# Fitting a nanobody to a hydrophobic patch among charges

A site that mixes hydrophobic and charged side chains poses an awkward problem: a binder has to cover the nonpolar surface without stripping water from charges it cannot pair. This site, on an ATPase F1/V1/A1 complex alpha/beta subunit N-terminal domain-containing protein from an Armatimonadota bacterium, offered valine, isoleucine, leucine and tyrosine alongside glutamate and lysine.

Target sequence: MVVGKIWRISGPLVIAENMKGAQVYEVVEVGDEALIGEIIGLEGDRAIIQVYEDTGGLTVGEKVVGTGKPLLPY

Starting nanobody (VHH): EVQLVESGGGVVQPGGSLRLSCAASGSISSAIFMAWYRQAPGKQRELVALILRNGRTRSADSVKGRFTISRVNAKDTVYLQMNSLRPEDTALYYCYMLTRVGLVSFDYWGQGTLVTVSS

Here is the predicted structure of the unmutated complex.
């Protein structure tokens, strides 16, 4: 199970660091509120995440928890 | 462990409606999402619609405007309202739940309910 931290927030996009082992299309929970998002890209140990809920309450440094499961079927 | 049981499938004519239900044996309020998938003979399983913990929904383009996913947390049940049914909607429809306990994710599939759309 991957656990990273929010590095940058840009509207509905969140970049998380320490995301080694995460997969593109993986469902993630973002922030202490566990907002739902999907990894849409990976660069090194950072993940680019599309968040499906309002990100206005998130702050840099909050946790990001991978689920190991994609939204689409395998 | 949660079990999901679908119901409401059947044979219906084109243009008709069906309502599928998915009863969970445990609470659905904390699920990351609940969803309906379908698989037609000879095709890959595809996402039909999902509903997030906060109630927001997403649907496949092929069913947008015709199918509505909903849930009632007090009944631990998820529904799929299917309107304006077409022969290409014929498939086995599966309920799906993704949840997490601590750092471990669990997914659950129902057994499926068959929907046949034919004249």
């Amino acid at each position: 199970m991957v656990v990273g931290k929010i590095w940058r927030i840009s509207g509905p996009l969140v970049i998380a660091e320490n995301m080694k082992g995460a997969q593109v299309y993986e469902v993630v929970e973002v922030g202490d509120e566990a907002l739902i998002g999907e990894i849409i890209g990976l660069e090194g140990d950072r993940a680019i995440i599309q968040v499906y809920e309002d990100t206005g309450g998130l702050t840099v440094g909050e946790k990001v928890v991978g689920t190991g499961k994609p939204l689409l079927p395998y | 462990e949660v079990q999901l049981v679908e119901s409401g499938g059947g044979v219906v004519q084109p243009g008709g409606s069906l309502r599928l239900s998915c009863a969970a044996s445990g609470s659905i309020s904390s699920a990351i999402f609940m969803a309906w998938y379908r698989q037609a003979p000879g095709k890959q399983r595809e996402l039909v619609a999902l509903i997030l913990r906060n109630g927001r929904t997403r649907s496949a383009d092929s069913v947008k405007g015709r199918f509505t996913i909903s849930r009632v947390n007090a009944k631990d049940t998820v529904y799929l309202q299917m309107n304006s049914l077409r022969p290409e909607d014929t498939a086995l429809y599966y309920c799906y739940m993704l949840t997490r306990v601590g750092l471990v994710s669990f997914d659950y599939w129902g057994q499926g309910t068959l929907v046949t759309v034919s004249s």

All structures and binding effects described here were computed, and none was measured in a laboratory. Residues are numbered sequentially along each chain. Each variant was built from, and compared with, the best design so far, called the incumbent.

## CDR2 and the interface arginines

Arg53Gln + Arg58Leu + Arg100Leu was predicted to impair binding. In the starting nanobody, Arg53 and Arg100 formed salt bridges with target Glu29, while Arg58 lay against target Tyr52. The variant could not be placed reliably and was dropped. Losing the positive charges around Glu29 was a plausible cause, though no substitution was tested alone.

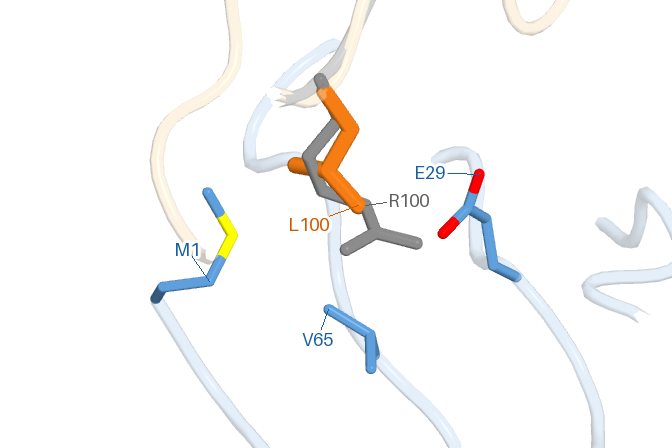
Arg100Leu near target Met1, Glu29 and Val65, with the old side chain in gray, the new one in orange and target residues in blue. In every panel, a dashed line is a polar contact in that particular model; the text follows the consensus of the predictions, so the two can differ.

With Leu52Met + Leu103Gly, predicted binding improved, and this variant became the incumbent. Binder Leu52 had touched target Ile36 and Tyr52, whereas the more flexible methionine touched Ile36 and Glu53. Glycine gave up most of the contact that Leu103 had made with target Met1. Among other shifts, binder Arg100 gained a hydrogen bond to the target backbone at Gly66, and Arg53 lost one at Ala34. Neither substitution could be credited separately.

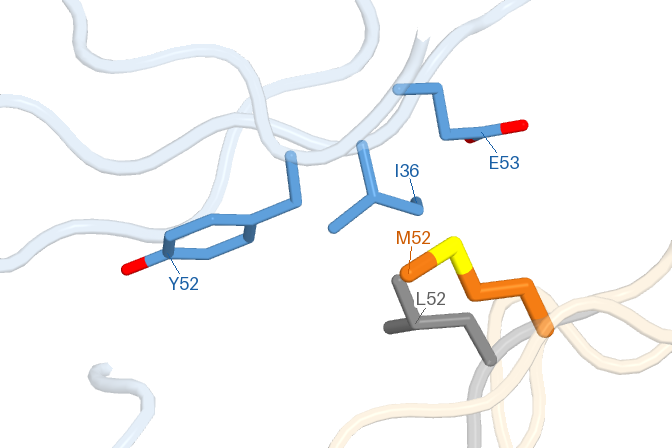
Leu52Met beside target Ile36, Tyr52 and Glu53.

Arg56Tyr reduced predicted binding and was set aside. The incumbent's Arg56 rested on target Glu53, but the tyrosine variant gave no dependable bound structure. A rigid aromatic ring may have fitted this spot less well than a nonaromatic chain.

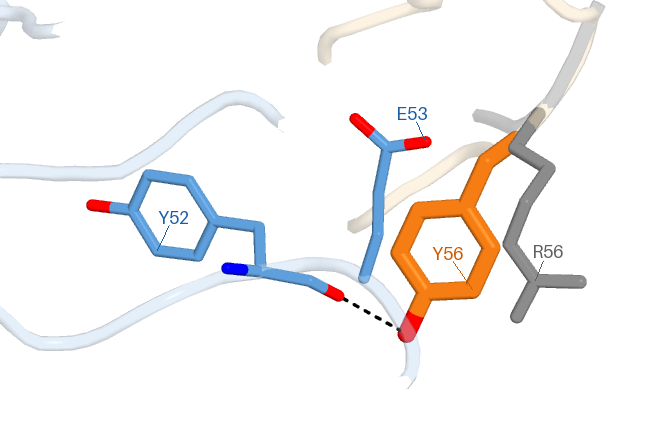
Arg56Tyr beside target Tyr52 and Glu53.

## The hydrophobic patch and its polar neighbours

Phe33Trp was predicted to impair binding, so phenylalanine stayed. In CDR1, Phe33 spanned target Val27 and Leu71, while tryptophan retained only Leu71. The larger ring was perhaps unable to settle against both aliphatic side chains.

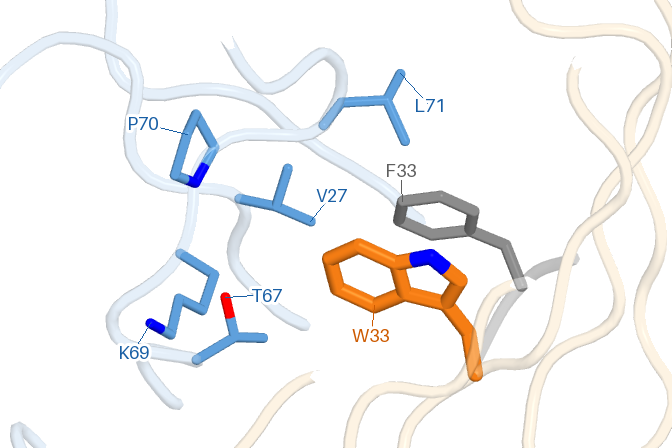
Phe33Trp with target Val27, Lys69 and Leu71.

Ser105Ala improved predicted binding and was carried forward. The CDR3 serine had both touched target Thr67 and hydrogen-bonded to its backbone. Alanine kept the packing without the bond, and binder Phe33 picked up a contact with target Ile36. A hydroxyl must shed water to enter an interface, and this one's hydrogen bond may not have repaid that cost.

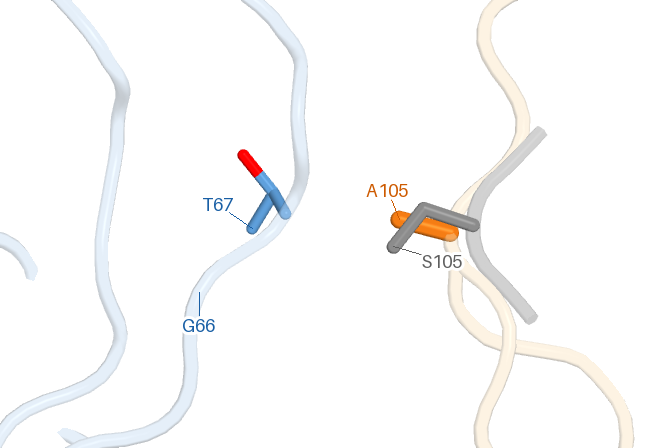
Ser105Ala next to target Gly66 and Thr67.

Asn54Ser was predicted to improve binding and joined the incumbent. Both the old and new CDR2 side chains hydrogen-bonded to target Glu53, while binder Phe33 lost its recent contact with target Ile36. The contacts did not explain the gain, although serine has less side-chain motion to lose in forming such a bond.

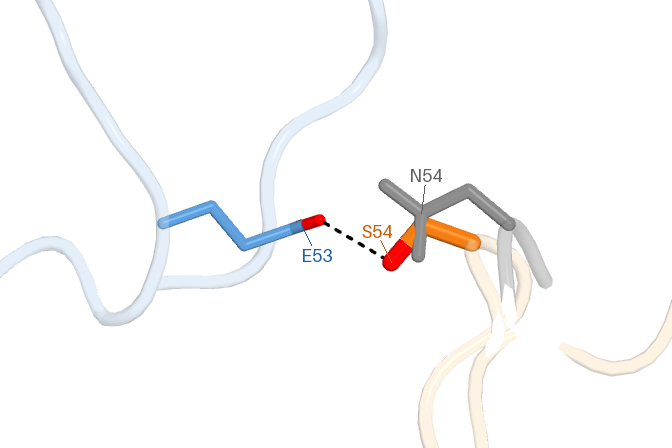
Asn54Ser next to target Glu53.

For Ile32Ser, predicted binding was reduced, and the incumbent stood. Binder Ile32 had covered target Glu29 and Ile36. Serine replaced that packing with a hydrogen bond to Glu29, against which binder Arg100 now also packed. The new contacts apparently did not make up for the lost nonpolar cover.

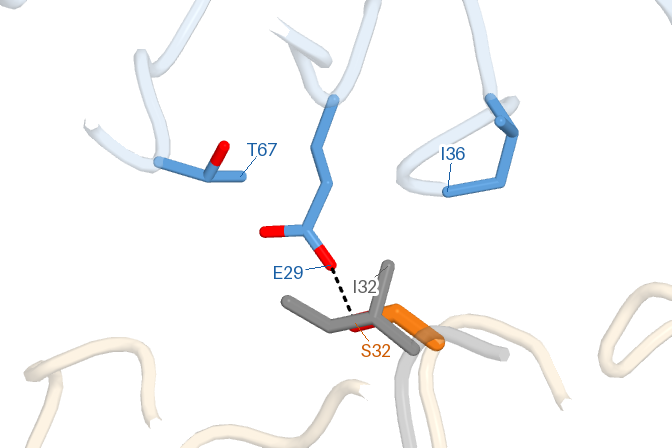
Ile32Ser among target Glu29, Ile36 and Thr67.

Leu50Ser sharply reduced predicted binding, and the variant was discarded. Binder Leu50 had leaned on target Leu71, whereas serine made no lasting target contact. Binder Phe33 also lost target Val27, although Arg56 gained target Tyr52. With these particular neighbours, the leucine may have supported the surrounding packing as well as supplying its own.

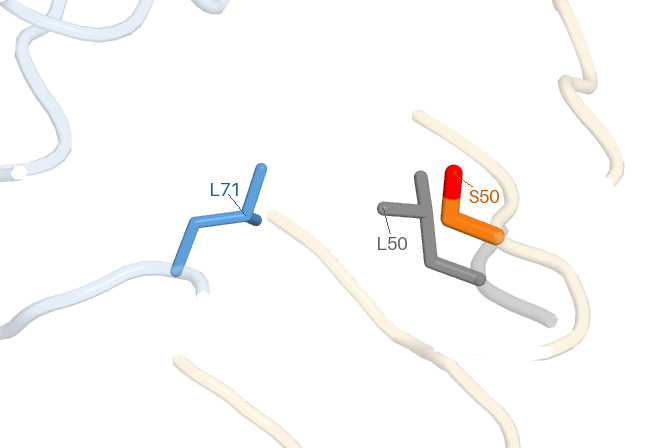
Leu50Ser opposite target Leu71.

## The loops around target Val27 and Leu71

Arg58Phe + Leu98Ser + Ala105Thr was predicted to impair binding severely and was not kept. Binder Leu98 had nestled against target Val27, Thr67 and Lys69, with Ala105 on target Thr67 and Arg58 on target Tyr52. No reliable complex emerged. Removing the well-connected leucine was a likely cost, but the other substitutions could also have contributed.

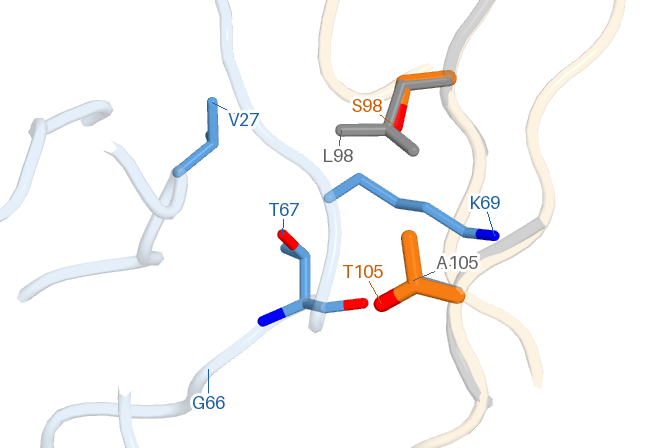
Leu98Ser and Ala105Thr laid onto the earlier design's pose, with target Val27, Gly66, Thr67 and Lys69.

With Phe33Leu + Gly102Phe, predicted binding fell steeply, leaving the incumbent in place. Binder Phe33 had contacted target Val27 and Leu71, while Gly102 had no persistent partner. The variant's position on the target was uncertain. Glycine permits backbone shapes that phenylalanine disfavours, so CDR3 may have been distorted, but this pair could not separate that effect from the loss of the Phe33 ring.

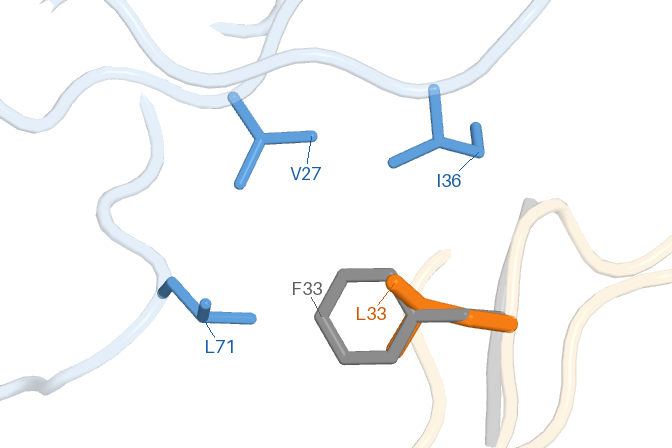
Phe33Leu laid onto the earlier design's pose, with target Val27, Ile36 and Leu71.

Phe33Leu + Leu50Ser + Arg56Leu improved predicted binding, and all three substitutions entered the incumbent. Binder Leu33 reached both target Val27 and Leu71, as phenylalanine had. Leu56 lay against target Tyr52 and Glu53, where arginine had touched only Glu53. Ser50 again had no lasting partner, and framework Tyr37 lost its contact with target Pro73.

Leu50Ser had been very costly alone, so its effect evidently depended on context. One possible reading was that Leu33 could hold target Val27 alongside Ser50 where Phe33 could not, while Leu56 added nonpolar contact. Their individual shares remained unknown.

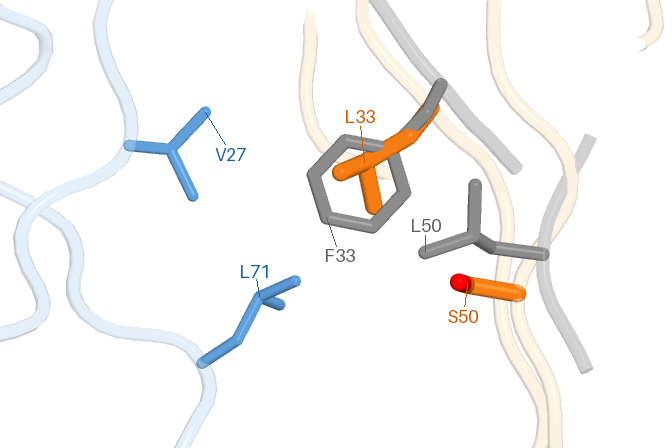
Phe33Leu and Leu50Ser facing target Val27 and Leu71.

## CDR1 and the CDR3 contacts with target Lys69

Leu33Arg + Phe106Leu + Asp107Ile greatly reduced predicted binding and was rejected. Binder Leu33 had covered target Val27 and Leu71, Asp107 had formed a salt bridge with target Lys69, and Phe106 had only grazed that lysine. The new contacts could not be assigned with confidence. Putting a charge on the hydrophobic patch and removing a charge pair were both plausible penalties.

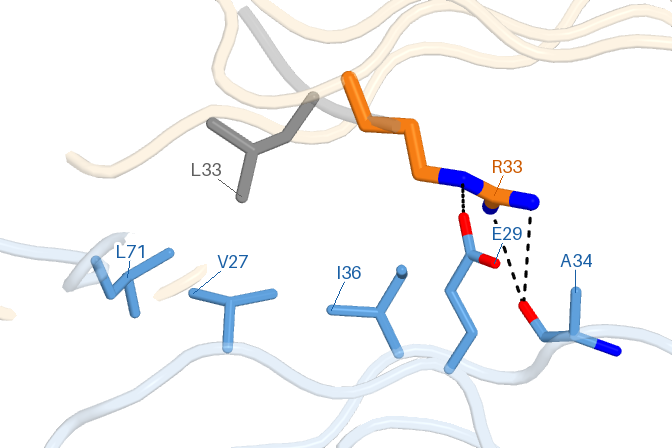
Leu33Arg with target Val27, Glu29, Ile36 and Leu71.

Leu33Tyr + Ala105Ser + Phe106Trp was predicted to impair binding substantially, so the incumbent remained. It enlarged the side chains facing target Val27, Leu71 and Lys69, and restored a hydroxyl near target Thr67. There was no trustworthy bound arrangement to inspect, though crowding at binder position 33 would have been consistent with the tryptophan result.

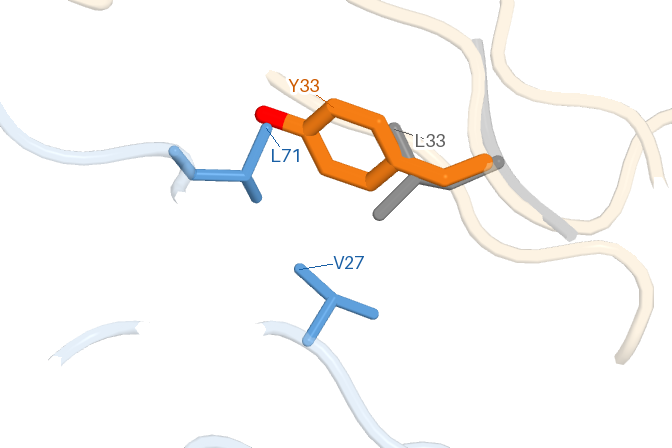
Leu33Tyr laid onto the earlier design's pose, with target Val27 and Leu71.

For Gly103Leu + Ala105Ser + Asp107Ser, predicted binding was much reduced, and nothing was carried forward. Two substitutions restored starting residues near target Met1 and Thr67, and the third removed the charge paired with target Lys69. The variant found no well-defined placement. Loss of that salt bridge was again a suspect, and again was not isolated.

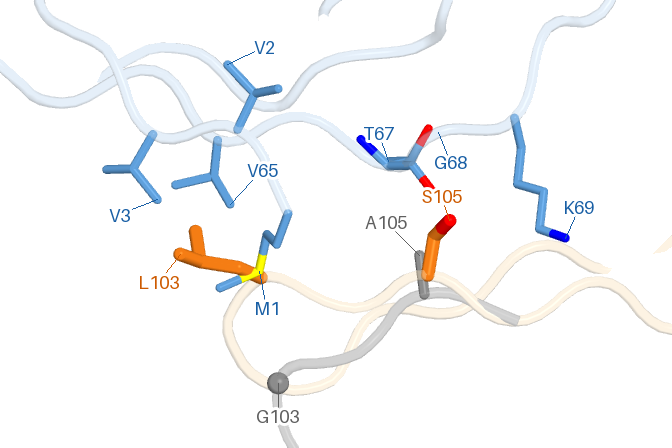
Ala105Ser and Gly103Leu laid onto the earlier design's pose, with target Met1, Val65, Thr67 and Lys69.

## CDR2 between the target's glutamates

Arg53Tyr + Ser54Phe caused a large drop in predicted binding and was dropped. Binder Arg53 had paired with target Glu29, and Ser54 had hydrogen-bonded to target Glu53. The modelled complex was too uncertain to read, but tyrosine cannot form that salt bridge and a phenylalanine side chain cannot donate that bond, so both glutamates probably lost a partner.

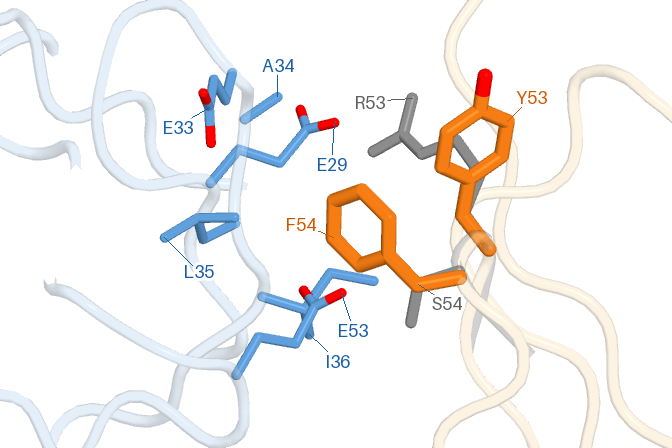
Ser54Phe and Arg53Tyr laid onto the earlier design's pose, with target Glu29, Ala34, Ile36 and Glu53.

Leu33Arg + Met52Leu + Ala105Ser was predicted to impair binding heavily and was not adopted. In the incumbent, Met52 sat against target Ile36 and Tyr52, Ala105 against target Thr67, and Leu33 against target Val27 and Leu71. The variant yielded no convincing complex. Leu52 and Ser105 had been tolerated in the starting nanobody, which pointed tentatively to arginine on the nonpolar patch.

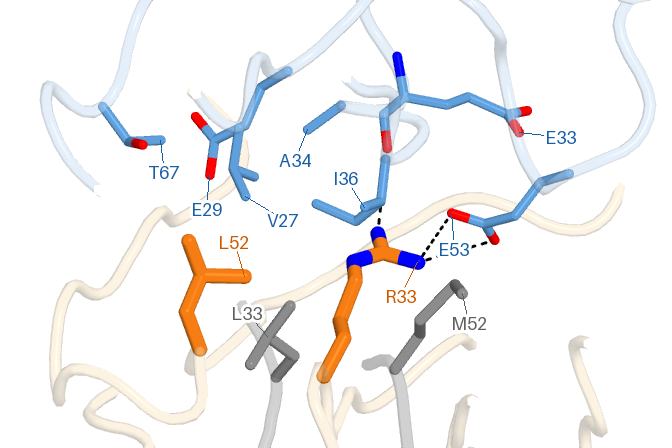
Leu33Arg and Met52Leu with target Val27, Glu29, Ile36 and Glu53.

## The whole interface

The best design carried Phe33Leu + Leu50Ser + Leu52Met + Asn54Ser + Arg56Leu + Leu103Gly + Ser105Ala. Its predicted binding was greatly improved over the start, and its interface was modelled with confidence.

Final nanobody: EVQLVESGGGVVQPGGSLRLSCAASGSISSAILMAWYRQAPGKQRELVASIMRSGLTRSADSVKGRFTISRVNAKDTVYLQMNSLRPEDTALYYCYMLTRVGGVAFDYWGQGTLVTVSS

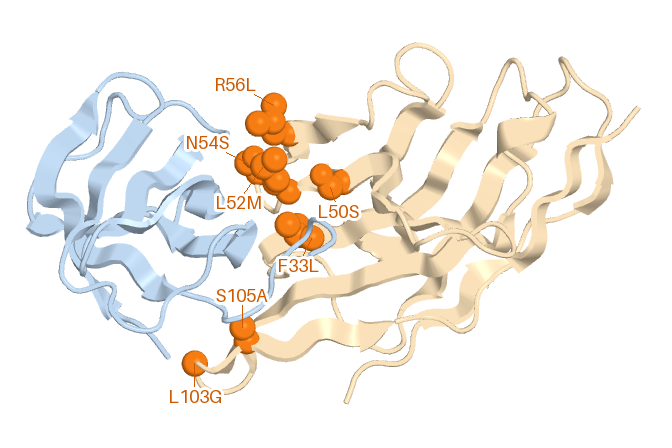
The final complex, with the target in pale blue, the binder in pale orange and side chains that differ from the start as orange spheres.

For packing, the predictions favored mainly aliphatic side chains of moderate size: Ile32 and Met52 on target Ile36, Leu33 across target Val27 and Leu71, and Leu98 against target Val27, Thr67 and Lys69. Binder Leu56 and Arg58 covered target Tyr52. Small residues were preferred at two other positions, each supported by a single substitution: Ala105 on target Thr67, and Ser54 as a hydrogen-bond donor to target Glu53.

The favored designs also kept the charges paired, with binder Arg53 and Arg100 at target Glu29 and binder Asp107 at target Lys69, although these were only ever changed in combinations. Binder Tyr37 and Arg100 hydrogen-bonded to the target backbone at Leu71 and Gly66, respectively.

The predictions disfavored serine at binder position 32, tryptophan at 33 and tyrosine at 56. Less directly, they argued against arginine or tyrosine at 33, serine at 98 and aromatic rings at 53 and 54. Serine at 50 was favored only together with Leu33 and Leu56, so those three are best treated as a set.